# Nanobody design against proteasome assembly chaperone 3

This site on proteasome assembly chaperone 3 from stony corals (Scleractinia) mixes two kinds of chemistry. Its strands expose aromatic and aliphatic side chains among polar ones, while the adjoining loops carry several charges. A binder has to cover the nonpolar surface without stranding polar groups away from water. All structures and binding effects described here are computed, and none has been measured.

Target sequence: MAGQTVKTRQTAAIIEGTHTEVFCSAYQDRIFLIVSQFEKIGTLVSVNRMSPTESSSKREAQTFNTRILMGSDKEIWHVYAKQIGALINKHASKPVLLGIALKKHSPQILQQILKLLETNRVW

Starting nanobody (VHH): QVQLQESGGGSVQAGGSLRLSCVASGSTSPFFLMDWYRQAPGKQRELVAGILNVGIAMYGDFVKGRFTISRDNAKNTVYLQMDSLKPEDTAVYYCAALYLSPRLIEPNYWGHGTQVTVSS

Modelled complex:
């Protein structure tokens, strides 16, 4: 049951044959999120909406700054983080702190992760 | 066996301060995330604040600037400094810890709770 007072959720699913765990916590100042297929947290990524310029604010409102705080700085984690940031910011205008640890990555895996997050959102 | 023990609760007048502590034992490493939750009678448990082992602090909706979470990894202890307390802060406060294990993410370990009562 999705209640407005629920601020923490943990769930799991099989994505492309791999056990995937999701942990979501909604804080006032950010959404904390873990998506993991390993015994460890993996890469920690900070996701913030970029400040648009006045003339381009509508188009740049969906642009996100991503920064690796811990772990491997790979372009694919920035891609995942930006897509997850876009999903979350459809409903909540908050920064995201994302722990991501995947065995494999593909557009199909990303879409399944996004679906899992949306059905278990706490934002 | 992991055990969490809270302390520092009590009664205080509105506008006052309390400092909660939670000591974790039975772990060979610092917990990845330590949280404070609270639950008033008849209400759902709600997240107050959390702090990662790397020191990044996060706060719940209603605590805006009034509460400060911190931790001492050497003592495996998390603290909650609560200032400018209001009667609506009255609740049992629980410490929770998220431990990373070979099975990825364990369910939260919980303390017994400590009562905080704020009188108007």
């Amino acid at each position: 049951m999705a209640g407005q007072t629920v601020k923490t959720r943990q769930t799991a699913a099989i994505i492309e044959g791999t056990h995937t765990e999701v942990f979501c916590s909604a804080y006032q100042d950010r959404i904390f999120l873990i998506v993991s297929q390993f015994e460890k947290i993996g890469t920690l990524v900070s996701v913030n909406r970029m400040s648009p310029t006045e003339s381009s604010s509508k188009r740049e409102a969906q642009t996100f700054n991503t920064r690796i705080l811990m772990g491997s700085d790979k372009e694919i984690w920035h891609v995942y983080a930006k897509q997850i940031g876009a999903l979350i910011n459809k409903h909540a205008s908050k920064p995201v702190l994302l722990g991501i640890a995947l065995k494999k990555h593909s557009p199909q895996i990303l879409q399944q992760i996004l679906k899992l997050l949306e059905t278990n959102r706490v934002w | 066996q992991v055990q969490l023990q809270e302390s520092g609760g009590g009664s205080v007048q509105a506008g006052g301060s309390l400092r909660l502590s939670c000591v974790a034992s039975g772990s060979t490493s610092p917990f990845f995330l330590m949280d404070w939750y609270r639950q008033a009678p008849g209400k759902q448990r709600e997240l107050v604040a959390g702090i990662l082992n790397v020191g990044i602090a996060m706060y719940g909706d209603f605590v805006k600037g009034r509460f400060t979470i911190s931790r001492d990894n050497a003592k495996n202890t998390v603290y909650l400094q609560m200032d400018s307390l209001k009667p609506e802060d009255t609740a049992v406060y629980y410490c929770a810890a998220l431990y990373l294990s070979p099975r990825l993410i364990e369910p939260n370990y919980w303390g017994h709770g400590t009562q905080v009562t704020v009188s108007s």

Numbering is sequential along each chain and follows no antibody scheme. In the starting model, CDR1 lies against target Phe23, Phe32 and Ile41, and CDR2 reaches from the target's Tyr27 loop to Met70 and Leu97. CDR3 meets target Phe23, Glu39 and Ile41, and the framework adds mostly polar contacts. Each trial mutates the running best, initially this starting design.

1. Tyrosine in place of binder Phe32, with proline in place of Gly50, gives a predicted loss. In CDR1, the original ring rests on target Phe32 and Ile41, while Gly50 in CDR2 grazes target Tyr27. The variant cannot be placed reliably. A hydroxyl may be unwelcome among nonpolar neighbours, or proline may distort the backbone, but the two effects are not separated.

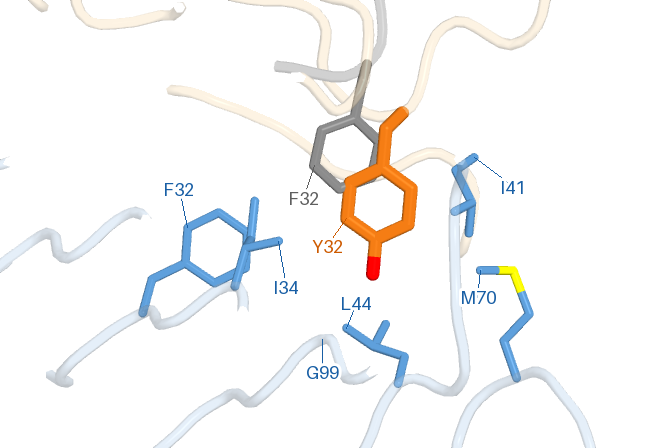
Tyrosine (orange) in place of binder Phe32 (gray), with target residues including Phe32, Ile34 and Ile41 in blue. Only one of the repeated predictions is pictured each time, with dashes for its possible hydrogen bonds; only those that persist from model to model count as bonds in the text.

2. Arginine in place of Leu100 and threonine in place of Leu104, both in CDR3, leave predicted binding about the same. The leucines lie against target Ile41 and Glu39, respectively. Arginine finds no stable partner, and threonine only brushes target Gln10 and Glu21. A new salt bridge from binder Arg103 to target Glu39 may offset the lost packing. Neither mutation is kept.

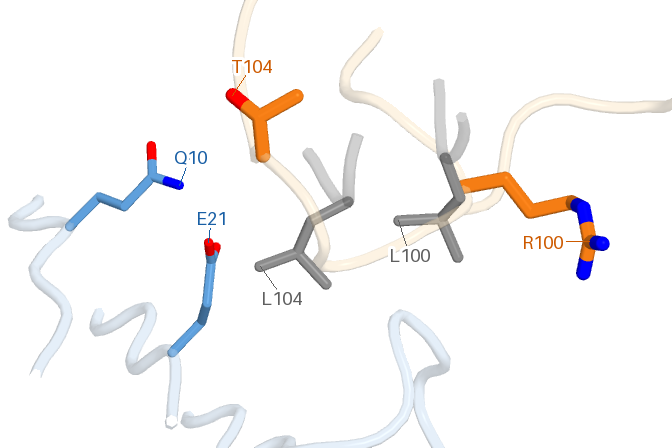
Threonine in place of binder Leu104 and arginine in place of Leu100, with target Gln10 and Glu21 and the old binder overlaid on the new pose.

3. Leucine in place of Gly50 and proline in place of Leu52, both in CDR2, produce a predicted loss. Leu52 originally sits against target Phe32, and the variant has no dependable pose. Proline removes a backbone NH and restricts the chain, while leucine adds bulk near target Tyr27. Either could be responsible.

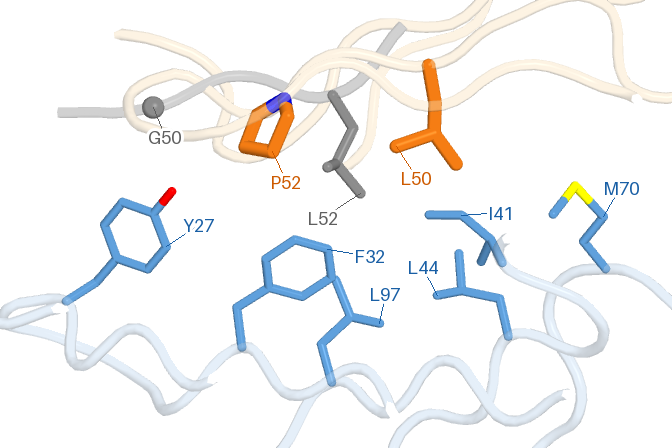
Proline in place of binder Leu52 and leucine in place of Gly50, with target Tyr27, Phe32 and Leu97.

4. With methionine in place of Ile105 in CDR3, the prediction is essentially unchanged. Isoleucine skims target Gln10, Glu21, Phe23 and Ile34. The longer, flexible methionine settles against them, and its backbone hydrogen-bonds to Glu21. These closer contacts do not explain the flat result, and Ile105 stays.

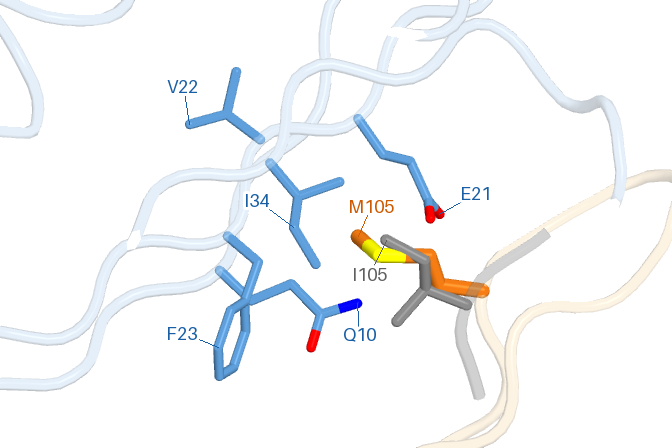
Methionine in place of binder Ile105, with target Gln10, Glu21, Phe23 and Ile34.

5. Aspartate in place of binder Gly50 and arginine in place of Ser101 make no appreciable predicted difference. Asp50 lies against target Tyr27 and hydrogen-bonds to it, while Arg101 in CDR3, like the serine, hardly reaches target Glu39. The pose shifts: binder Asp35 loses its hydrogen bond to Tyr27, binder Leu33 leaves target Phe23 and Phe32, and binder Phe62 meets target Thr5. The exchange appears roughly even, and the starting design stands.

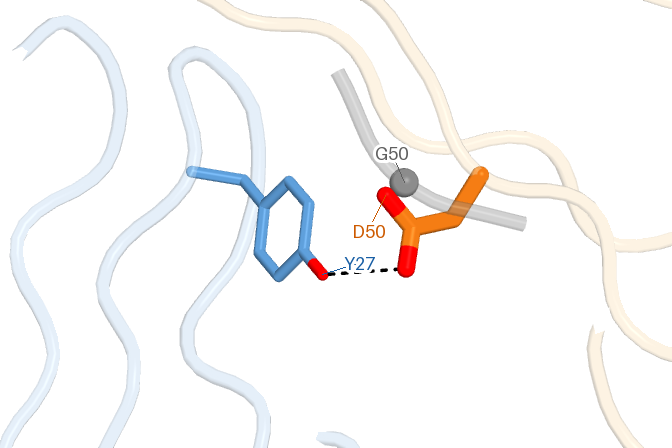
Aspartate in place of binder Gly50, with target Tyr27.

6. Aspartate in place of Ile56 in CDR2, paired with valine in place of Ile105 in CDR3, brings a predicted loss. Ile56 originally covers target Leu97, whereas Ile105 makes only glancing contacts. The variant's placement is uncertain. A carboxylate facing leucine is a plausible cause, since it would shed water without gaining a partner, though valine may contribute.

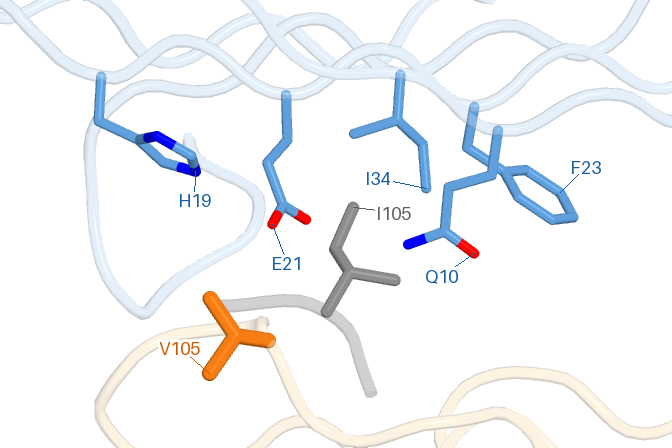
Valine in place of binder Ile105, overlaid on the earlier pose, with target Gln10, Glu21, Phe23 and Ile34.

7. Glutamine in place of binder Gly50, as a single mutation, results in a predicted loss. No reliable pose emerges to show the new contacts. Glycine may leave room for target Tyr27 to meet binder Asp35. The shorter aspartate of trial 5 is tolerated, but with a shifted pose, which also suggests limited space.

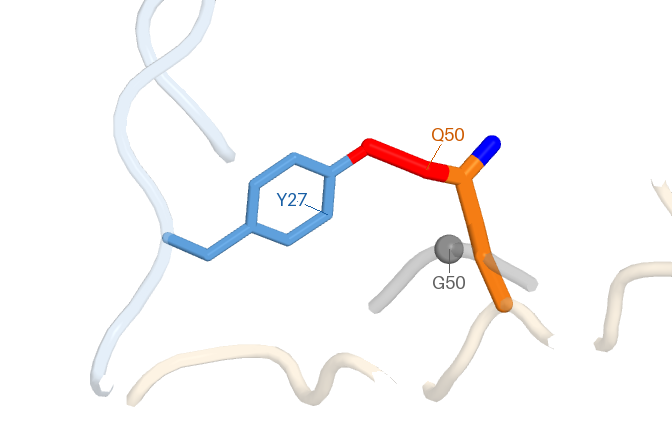
Glutamine in place of binder Gly50, with target Tyr27.

8. For proline in place of Met58 in CDR2, the outcome is a predicted loss. Methionine spans target Tyr27, Arg30 and Phe32, where its flexible, sulfur-containing chain suits the aromatic rings. The variant has no trustworthy pose. Proline probably lacks the reach, and it may disturb the backbone pairing of neighbouring binder Tyr59 with target Gln28.

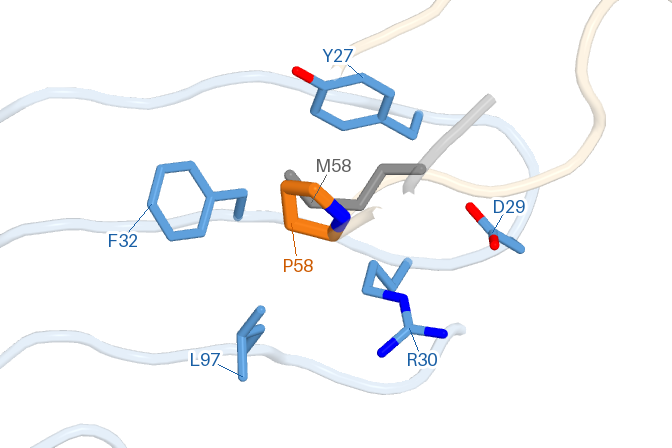
Proline in place of binder Met58, overlaid on the earlier pose, with target Tyr27, Arg30 and Phe32.

9. Tyrosine in place of Leu98 and lysine in place of Leu104, both in CDR3, yield a predicted gain. Tyr98 keeps the contact with target Phe23, now ring against ring. Position 104 moves from target Glu39 to Glu21, where it packs and makes a backbone hydrogen bond, and binder Leu100 picks up target Lys40. Lysine may suit these acidic surroundings, although no salt bridge appears. Neither mutation is tested alone, and both enter the running best.

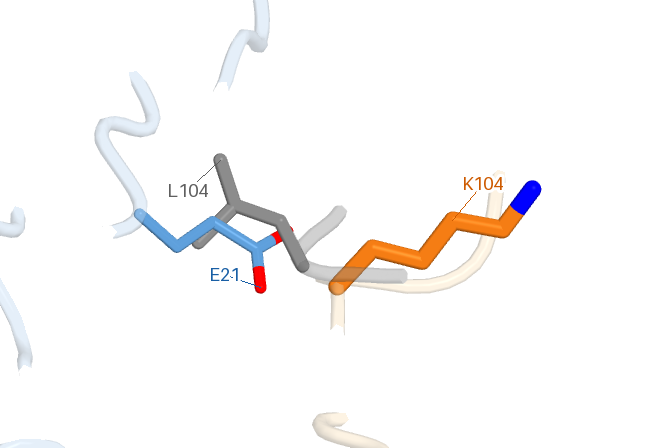
Lysine in place of binder Leu104, with target Glu21 and the old binder overlaid on the new pose.

10. Arginine in place of binder Gly50, with leucine in place of Pro107, leads to a predicted loss. Position 107 in CDR3 has no lasting target contact before or after. Arg50 hydrogen-bonds to target Tyr27, but the pose moves, binder Asp35 loses its own bond to Tyr27, and binder Leu33 leaves target Phe23 and Phe32. Trial 5 loses these same contacts at no clear cost, so they cannot be the whole explanation. Arginine's size or charge, or the removal of proline, may matter.

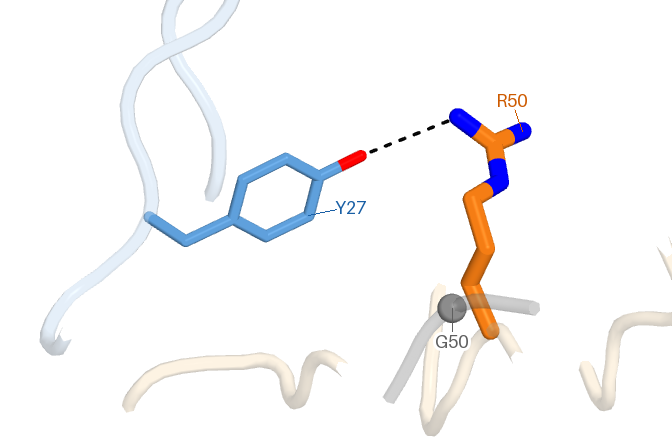
Arginine in place of binder Gly50, with target Tyr27.

11. Glutamate in place of Met58 in CDR2 and histidine in place of Arg103 in CDR3 cause a large predicted loss. The variant cannot be positioned with confidence. Arg103 bonds to target His19 through its backbone, which histidine could in principle also do. Suspicion therefore leans toward placing a charge where methionine meets target Tyr27 and Phe32, even with target Arg30 nearby, but this trial does not isolate it.

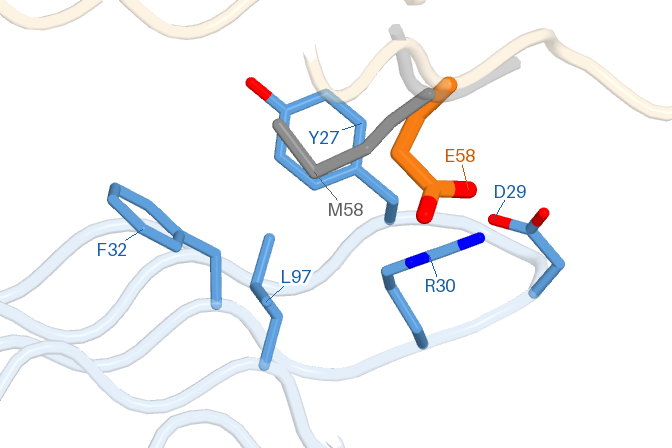
Glutamate in place of binder Met58, overlaid on the earlier pose, with target Tyr27, Asp29, Arg30 and Phe32.

12. With glutamate in place of Phe32 and glycine in place of Leu33, both in CDR1, the predicted loss is large. Together, the original side chains cover target Phe23, Phe32, Ile34 and Ile41. No convincing pose remains. Adding a charge and deleting a side chain probably strips much of the nonpolar cover from this patch.

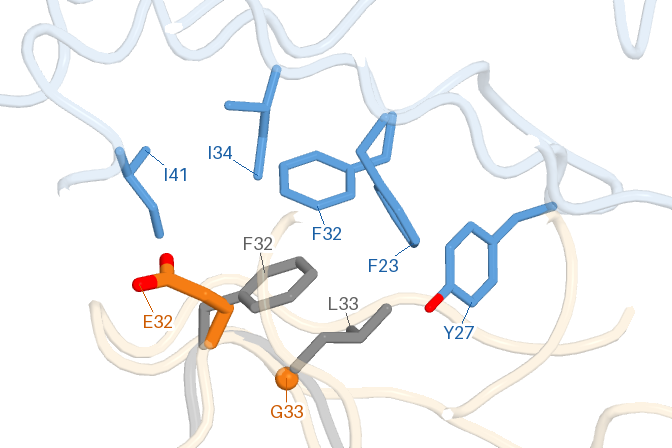
Glutamate in place of binder Phe32 and glycine in place of Leu33, overlaid on the earlier pose, with target Phe23, Phe32, Ile34 and Ile41.

13. Phenylalanine in place of Leu100 in CDR3 gives a predicted gain. The ring retains leucine's contacts with target Glu39, Lys40 and Ile41 and extends to Ile34. Backbone hydrogen bonds from binder Arg103 to target His19 and from binder Ile105 to target Glu21 disappear, so the broader hydrophobic contact seems to outweigh them. Phe100 is carried forward.

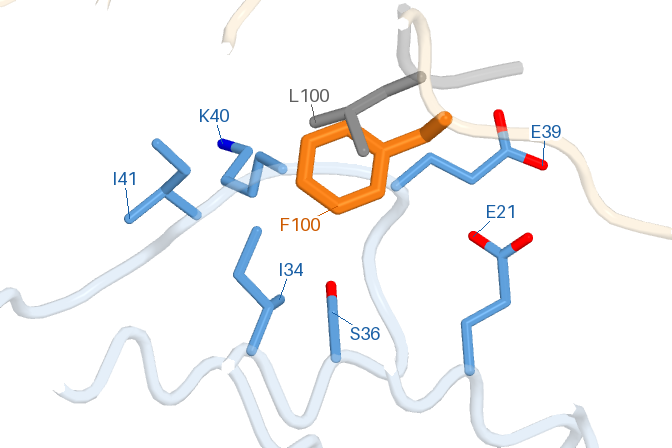
Phenylalanine in place of binder Leu100, with target Ile34, Glu39, Lys40 and Ile41.

14. Glutamate in place of Tyr59 in CDR2 and phenylalanine in place of Glu106 in CDR3 produce a predicted gain. Glu59 preserves the backbone pairing with target Gln28 and adds a backbone hydrogen bond to Asp29. Where Glu106 only grazes target Gln10, Phe106 makes a backbone hydrogen bond to it and lies across target Gln10, Glu21, Val22 and Phe23. Covering this strand surface and removing a negative charge near Glu21 could both help, though Glu59 may share the credit. Both join the running best.

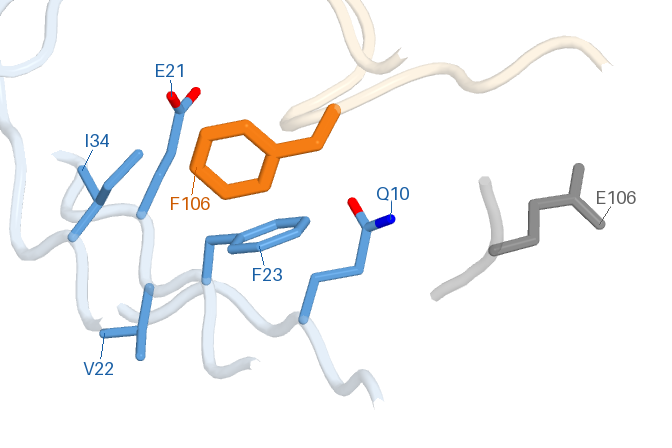
Phenylalanine in place of binder Glu106, with target Gln10, Glu21, Val22 and Phe23 and the old binder overlaid on the new pose.

15. For valine in place of Leu52 in CDR2 and valine in place of Pro102 in CDR3, the result is a predicted gain. Val52 holds on to target Phe32 and adds Leu97. Pro102 scarcely meets target Glu39, whereas Val102 nestles against target Glu21, Ser36, Gln37 and Phe38, perhaps because the loop is freer without proline. Elsewhere, binder Phe32 reaches target Met70, binder Met58 reaches target Leu97, and binder Tyr98 leaves target Thr8. Target Phe23 exchanges binder Phe32 and Leu33 for Phe100. Both valines are kept, with their separate contributions unknown.

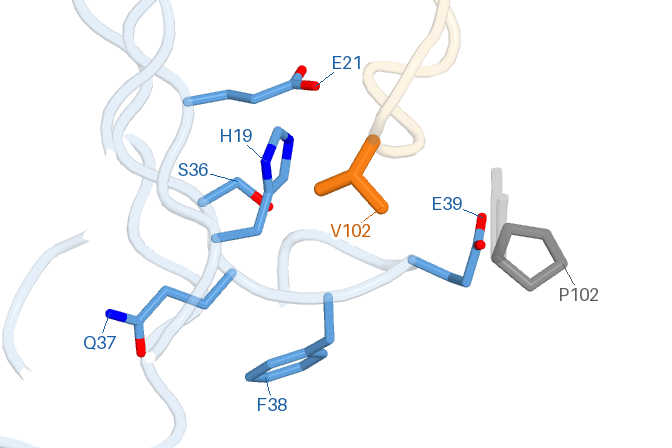
Valine in place of binder Pro102, with target Glu21, Ser36, Gln37 and Phe38 and the old binder overlaid on the new pose.

16. Valine in place of binder Ile56 and isoleucine in place of Phe100 bring a large predicted loss. Val56 still touches target Leu97, but Ile100 keeps only target Ile41, giving up Phe23, Phe32 and Ile34. Binder Phe32, Val102 and Arg103 also lose target Met70, Ser36 and His19, respectively. New contacts from binder Ile105 to target Gln10, Phe23 and Ile34 do not compensate. The missing ring is the likelier cause, in line with trial 13, although Val56 cannot be excluded.

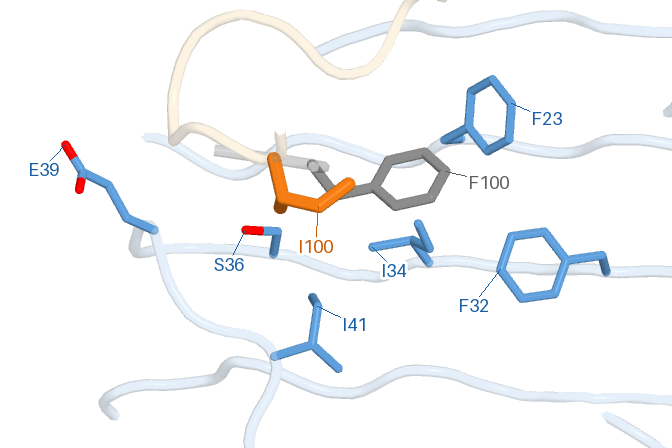
Isoleucine in place of binder Phe100, with target Phe23, Phe32, Ile34 and Ile41.

17. Serine in place of Val52 in CDR2 results in a predicted loss. Valine fits against target Phe32 and Leu97, which the small, polar serine only brushes. Binder Phe32, Met58 and Phe100 lose target Met70, Leu97 and Phe23, respectively, while binder Leu33, Val54 and Ile56 gain target Phe23, Leu44 and Arg30. A nonpolar side chain here appears to support the surrounding packing, and Val52 stays.

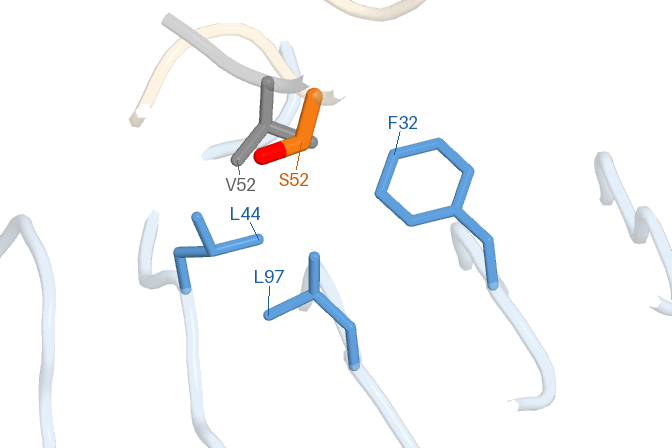
Serine in place of binder Val52, with target Phe32, Leu44 and Leu97.

The overall best is the design from trial 15, a large predicted gain over the start, with a confidently modelled interface. Its new residues are Val52, Glu59, Tyr98, Phe100, Val102, Lys104 and Phe106.

Final sequence: QVQLQESGGGSVQAGGSLRLSCVASGSTSPFFLMDWYRQAPGKQRELVAGIVNVGIAMEGDFVKGRFTISRDNAKNTVYLQMDSLKPEDTAVYYCAAYYFSVRKIFPNYWGHGTQVTVSS

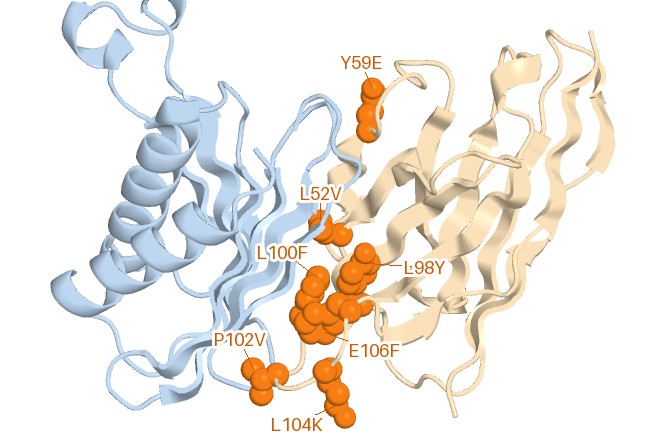
The whole final complex, with the target in pale blue, the binder in pale orange and side chains that differ from the start as orange spheres.

The predictions favor a binder that covers the target's hydrophobic patch around Phe23, Phe32, Ile34 and Ile41. An aromatic ring at binder position 100 has the most direct support, and binder Phe32 and Leu33 share that surface. In CDR2, the favored design has nonpolar side chains at 52, 54, 56 and 58 facing target Phe32, Met70 and Leu97. Aromatics at binder 98 and 106, valine at 102 and lysine at 104 are also favored, though each is supported only as part of a pair.

Polar contacts frame this core. Binder Asp35 hydrogen-bonds to target Tyr27, and binder Asp61 forms a salt bridge with target Lys7. Binder positions 59, 103, 104 and 106 make backbone hydrogen bonds, so loop shape probably matters alongside side-chain identity.

The predictions argue against long side chains at binder 50, serine at 52 and proline at 58. Paired mutations also caution against other prolines in CDR2, acidic residues at 32, 56 or 58, and removing the side chain at 33 or the ring at 100.